# Tuning a minibinder against a NUDIX hydrolase

The target is a NUDIX hydrolase from Rhizobiaceae: MPDLQPLQTSGFIADESRASVGKGRVLQMAFIPFKGAKIALLFQGQLLAYQRDHKPDIPFPGMWDLPGGGREDDESPVECAIRETREEFDIAIDPEWIVWTRYYPALITTVPGSYFLVGKLEDGFGPIRFGDEGQQWAMMSIADFLDHPDVVESLKSRLRDYLVENI

The starting design is an 83-residue helical minibinder: SPNVSKEEQERAIRQIVNSVTPEMIKKVMEEMKKRGADPDNPKQVAKVLQEVFAEFDFEGIDDLSLLDPEMILELYRMIEEKQ

The binder's first helix lies against the target's Glu153 and the loop carrying Pro59 and Phe60. Its third helix meets the loop from Ala106 to Val111, and its fourth brings acidic side chains to Arg52, Ser154 and Arg158. Every structure here, and every gain, loss or tie, is a computed estimate rather than a measurement.

Substitutions are always in the binder, and each design is made from the running best, initially the starting design.

## 1. Gln15Ile and Asp62Tyr

Gln15 hydrogen-bonds to the target backbone at Pro149, Val151 and Glu153. Asp62 forms a salt bridge with target Arg158 and a hydrogen bond with Ser114. Against the running best, these substitutions are predicted to leave a far poorer binder. No reliable pose emerges. Isoleucine cannot make side-chain hydrogen bonds and tyrosine lacks the charge, so either could be responsible.

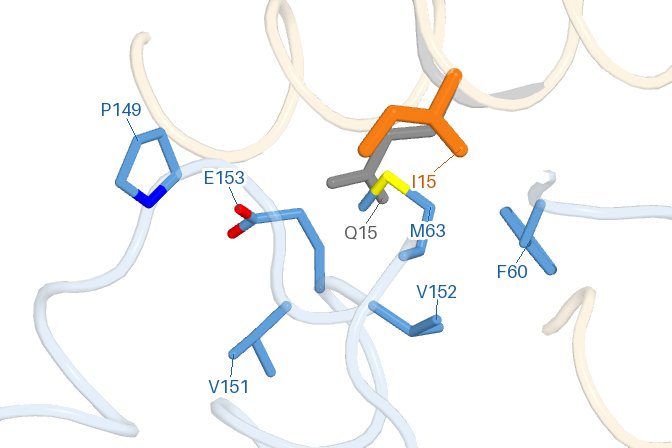
Gln15Ile overlaid on the earlier pose near target Phe60, Pro149, Val151 and Glu153, with the old side chain gray, the new one orange and target residues blue. Dashes in these pictures mark polar contacts in a single prediction; the text counts only contacts that most of the models share.

## 2. Asp63Arg and Leu64Phe

Asp63 hydrogen-bonds to target Ser154 and the backbone of Glu153 and Ser154, while Leu64 only grazes target Leu107. The interface after these substitutions is plausibly much less stable. The model finds no convincing placement, so contacts offer no explanation, though both side chains grow and may not fit.

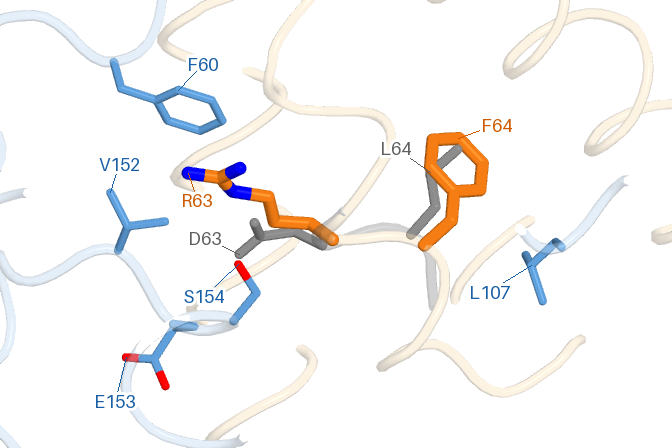
Asp63Arg and Leu64Phe with target Phe60, Leu107, Glu153 and Ser154.

## 3. Ala12Phe

Ala12, in the first helix, rests against target Glu153. If it becomes phenylalanine, binding is likely to be far poorer. The ring touches target Glu153 and Ser154, but the binder's Gln15 and Asp63 each lose a backbone hydrogen bond, and Arg11 leaves target Pro149. The added bulk probably pries these neighbors away.

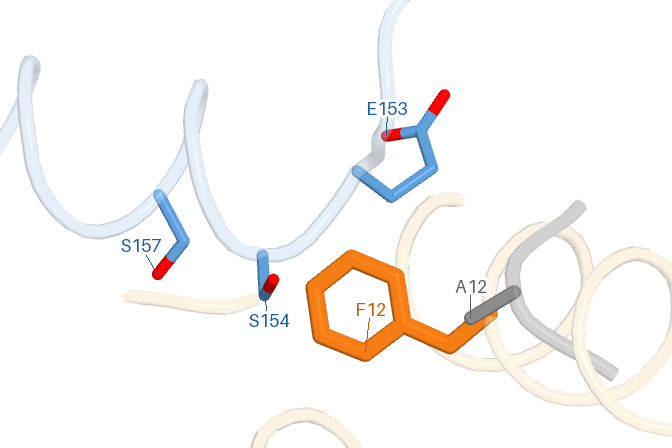
Ala12Phe beside target Glu153, Ser154 and Ser157.

## 4. Glu8Arg and Asp62Glu

Glu8 pairs with target Arg160 but also sits near the like-charged Glu153; Asp62 engages target Ser114 and Arg158. In the prediction, these substitutions together neither help nor hurt binding. Glu62 keeps both partners and adds a salt bridge to target Lys35, while Arg8 puts a positive charge beside Arg160. A gain may offset a loss, or both may matter little.

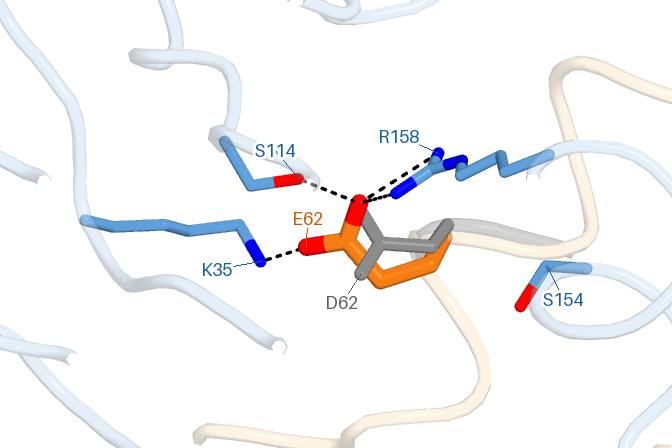
Asp62Glu among target Lys35, Ser114, Ser154 and Arg158.

## 5. Asp63Phe

Asp63, hydrogen-bonded to target Glu153 and Ser154, now changes alone. Set against the running best, this variant's computed binding is inferior. The ring contacts target Phe60, Val152 and Ser154, but the position's hydrogen bonds vanish, as does the one from binder Asp62 to Ser114. Nonpolar contact apparently cannot repay that loss.

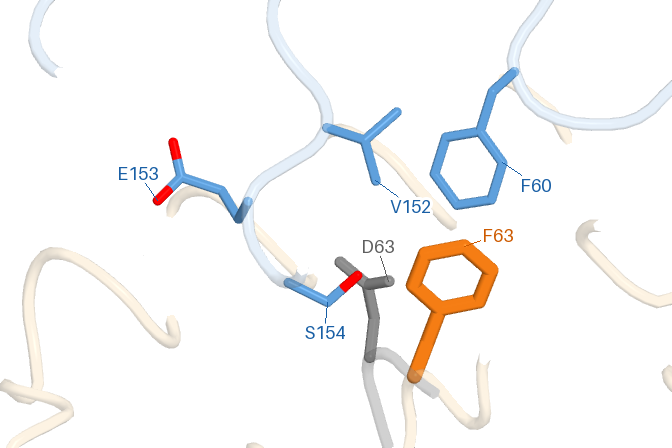
Asp63Phe with target Phe60, Val152, Glu153 and Ser154.

## 6. Ala12Arg and Ser19Met

Ala12 meets target Glu153, while Ser19 touches target Pro59 and hydrogen-bonds to the Phe60 backbone. This variant is expected to bind far less tightly than the running best, and it has no dependable pose. Crowding at position 12 would fit design 3, but methionine also removes a hydrogen-bonding hydroxyl, and the effects cannot be separated.

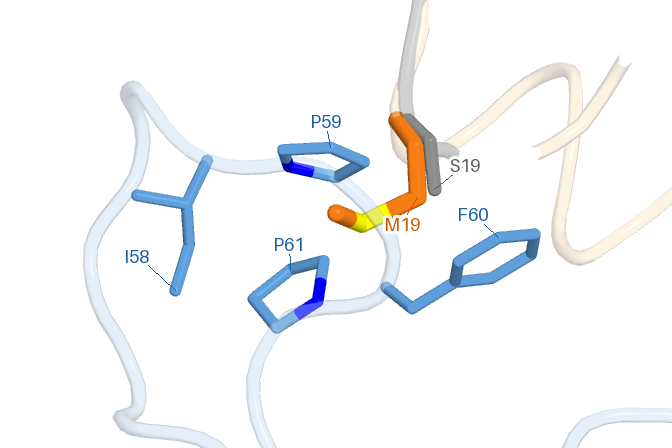
Ser19Met overlaid on the earlier pose beside target Ile58, Pro59, Phe60 and Pro61.

## 7. Glu8Asn and Asp63Phe

Glu8 bridges to target Arg160, and Asp63 bonds to target Glu153 and Ser154. Changing both is predicted to leave a poorer binder. Asn8 hardly reaches the target, and Phe63 again trades hydrogen bonds for nonpolar contact. Since Phe63 alone is unfavorable, it could account for the result.

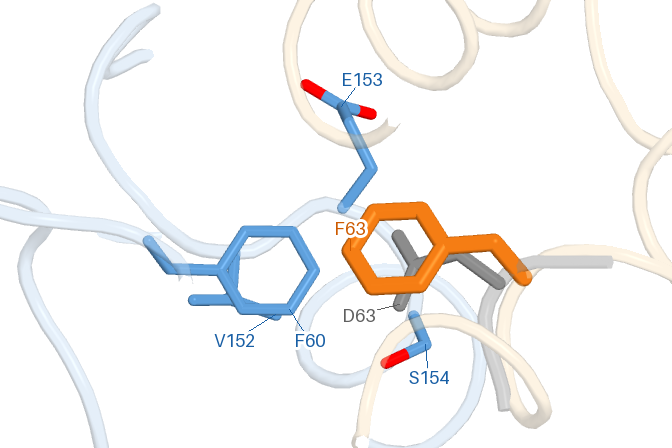
Asp63Phe near target Phe60, Val152, Glu153 and Ser154.

## 8. Gln50Leu and Ala54Leu

In the third helix, Gln50 lies along target Ala106 to Ile108 and hydrogen-bonds to the Leu107 backbone; Ala54 touches target Val111. With two leucines, the interface is plausibly as stable as before. Leu50 meets target Leu107, Ile108 and Val111, and Leu54 retains Val111. On this greasy loop, hydrophobic contact may compensate for the missing hydrogen bond.

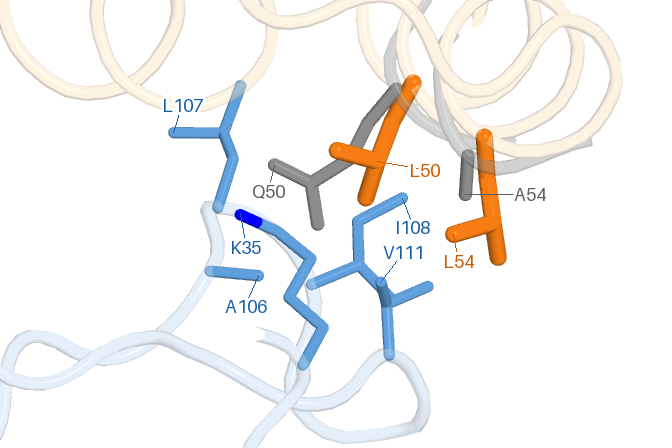
Gln50Leu and Ala54Leu with target Lys35, Ala106, Leu107, Ile108 and Val111.

## 9. Gln50Trp and Leu64Ile

Gln50 bonds to the backbone of target Leu107, a residue that Leu64 only brushes. If both substitutions are made, binding is likely to be poorer. Trp50 spreads across the loop and Ile64 remains peripheral. Elsewhere, binder Gln15 loses its bond to Pro149 and Glu59 leaves target Phe60. The large ring may nudge the binder out of position, though neither substitution is tested alone.

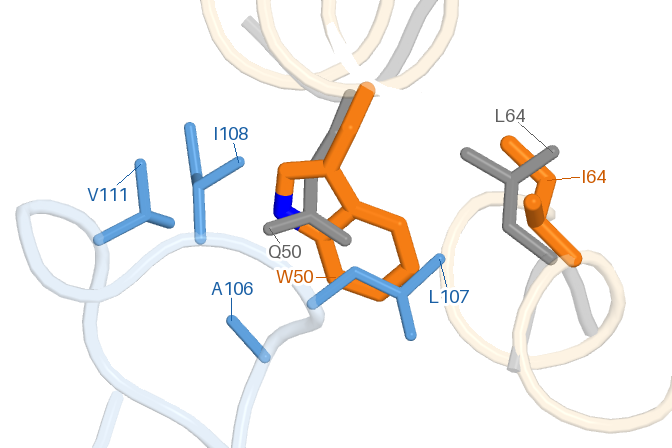
Gln50Trp and Leu64Ile with target Ala106, Leu107, Ile108 and Val111.

## 10. Glu8Asp and Gly60Leu

Glu8 sits between target Glu153 and Arg160, while the binder's Gly60, in the fourth helix, scarcely touches the target's Phe60. Evaluated in the model, this pair helps binding, and it becomes the running best. Asp8 keeps the same charge partners, Leu60 settles against Phe60, and binder Glu51 gains a hydrogen bond to target Thr110. Covering the aromatic ring is a plausible cause, but the pairing prevents crediting leucine alone.

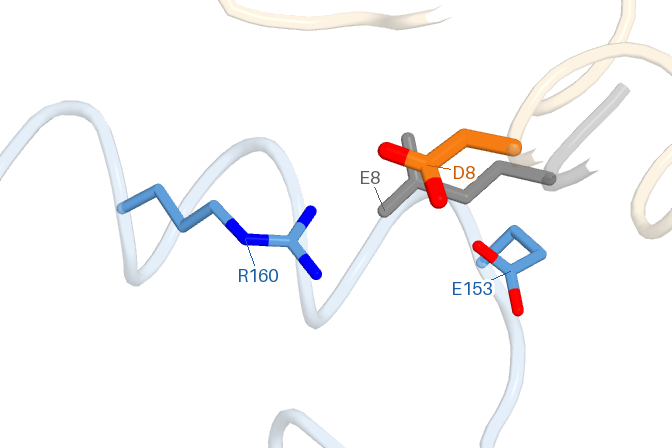
Glu8Asp with target Glu153 and Arg160.

## 11. Leu67Arg

Leu67 lies in a binder loop and has no lasting target contact. Set against the new running best, the arginine variant's predicted binding is far inferior. Arg67 reaches target Leu107, but the pose moves, and binder Gln50 loses its bond to that residue and its contacts with Ala106 and Val111. A long, charged side chain probably suits this hydrophobic patch poorly.

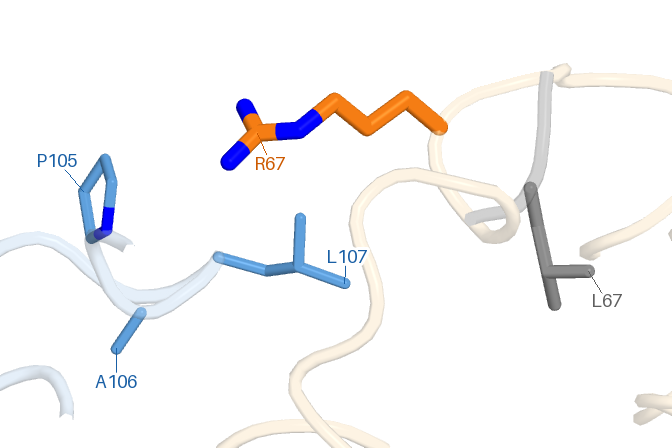
Leu67Arg beside target Pro105, Ala106 and Leu107.

## 12. Asp63Asn

In the running best, Asp63 hydrogen-bonds to target Ser154 and its backbone. The asparagine variant is expected to bind more tightly, and it takes over as the running best, retaining Asp8 and Leu60. Asn63 keeps the backbone bond and gains contact with target Phe60. It probably helps by shedding a negative charge near target Glu153 while, unlike phenylalanine, still hydrogen-bonding.

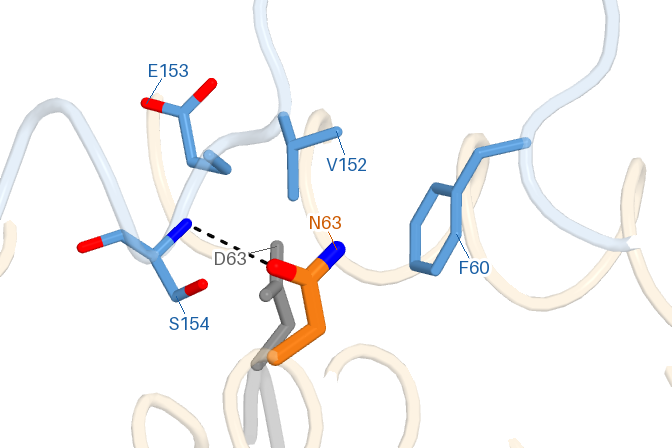
Asp63Asn with target Phe60, Val152, Glu153 and Ser154.

## 13. Ala54Ser and Asn63Gln

Ala54 now only skims target Lys35 and Val111, while Asn63 engages target Phe60 and Ser154. These substitutions are predicted to leave binding essentially unchanged, so neither is kept. Ser54 stays marginal. Gln63 preserves those contacts and adds a bond to the Glu153 backbone, although binder Gln15 loses some packing. Either neutral amide seems to suit this site.

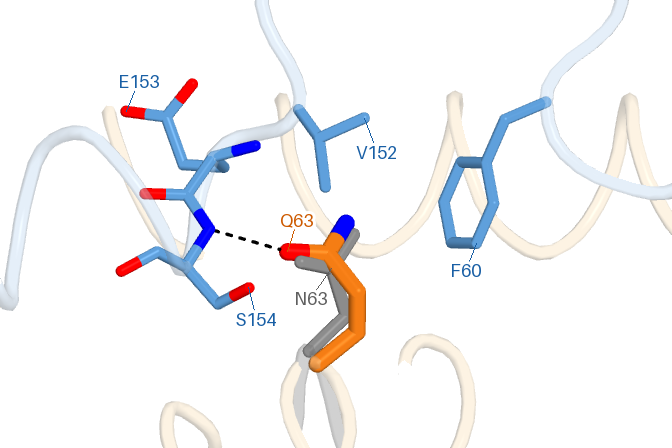
Asn63Gln with target Phe60, Val152, Glu153 and Ser154.

## 14. Gln50Asn and Asp57Asn

Gln50 now hydrogen-bonds to the backbone of target Leu107 and Ile108. The binder's Asp57 pairs with target Arg52 and touches Pro59. After these substitutions the interface is plausibly about as stable, and the running best stands. The asparagines keep contact with Ile108 and Pro59, respectively, but lose the hydrogen bonds and salt bridge, which suggests those contribute little.

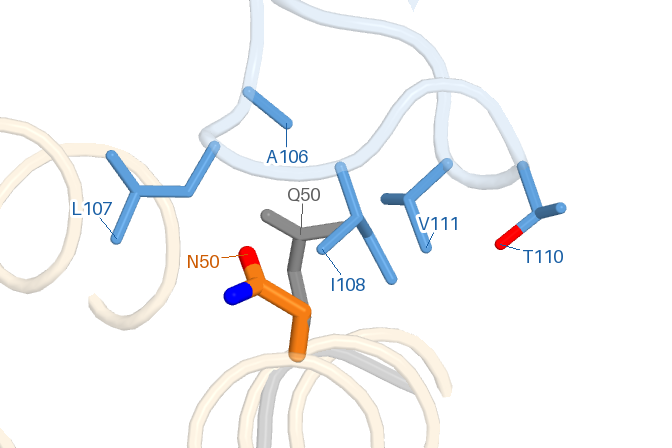
Gln50Asn beside target Ala106, Leu107, Ile108, Thr110 and Val111.

## 15. Leu60Ile

The binder's Leu60 nestles against target Pro59 and Phe60. If it becomes isoleucine, binding is likely to be comparable, so leucine stays. Ile60 covers the same two residues, suggesting that hydrophobic bulk matters more here than the exact branching.

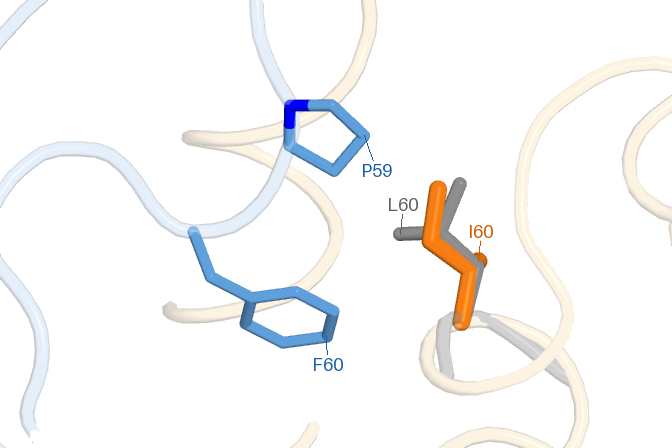
Leu60Ile against target Pro59 and Phe60.

## What the target wants

The overall best is design 12, which carries Glu8Asp, Gly60Leu and Asp63Asn. It has a confidently modelled interface and is predicted to bind far better than the start.

Its sequence is: SPNVSKEDQERAIRQIVNSVTPEMIKKVMEEMKKRGADPDNPKQVAKVLQEVFAEFDFELIDNLSLLDPEMILELYRMIEEKQ

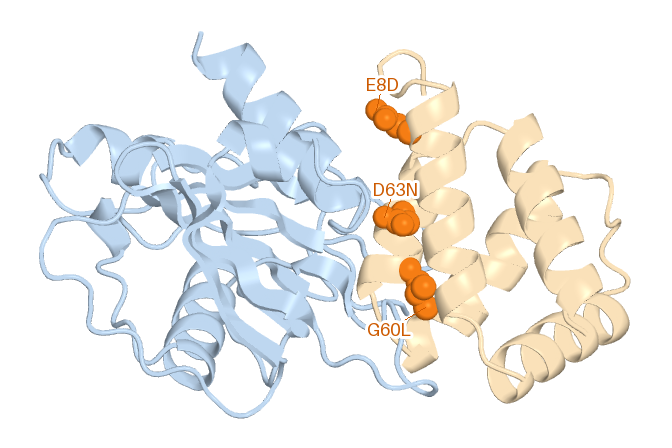
The final complex, with the target pale blue, the binder pale orange and the side chains that differ from the start as orange spheres.

The predictions favor a neutral amide at binder position 63, bonding to the target backbone at Ser154, and leucine or isoleucine at position 60, covering target Pro59 and Phe60. They favor keeping Ala12 small against target Glu153. They also support retaining Gln15 and Ser19 for backbone hydrogen bonds and an acid at position 62 for target Arg158, although these were changed only in paired substitutions.

Binder positions 8, 50, 54 and 57 appear more forgiving, with position 50 accepting medium-sized polar or hydrophobic side chains. The predictions argue against bulk at position 12, phenylalanine at 63, arginine at 67 and, less certainly, tryptophan at 50. On this target, a new contact seems worthwhile only when it leaves the hydrogen-bond network around Pro149 to Ser154 largely intact and the binder seated as before.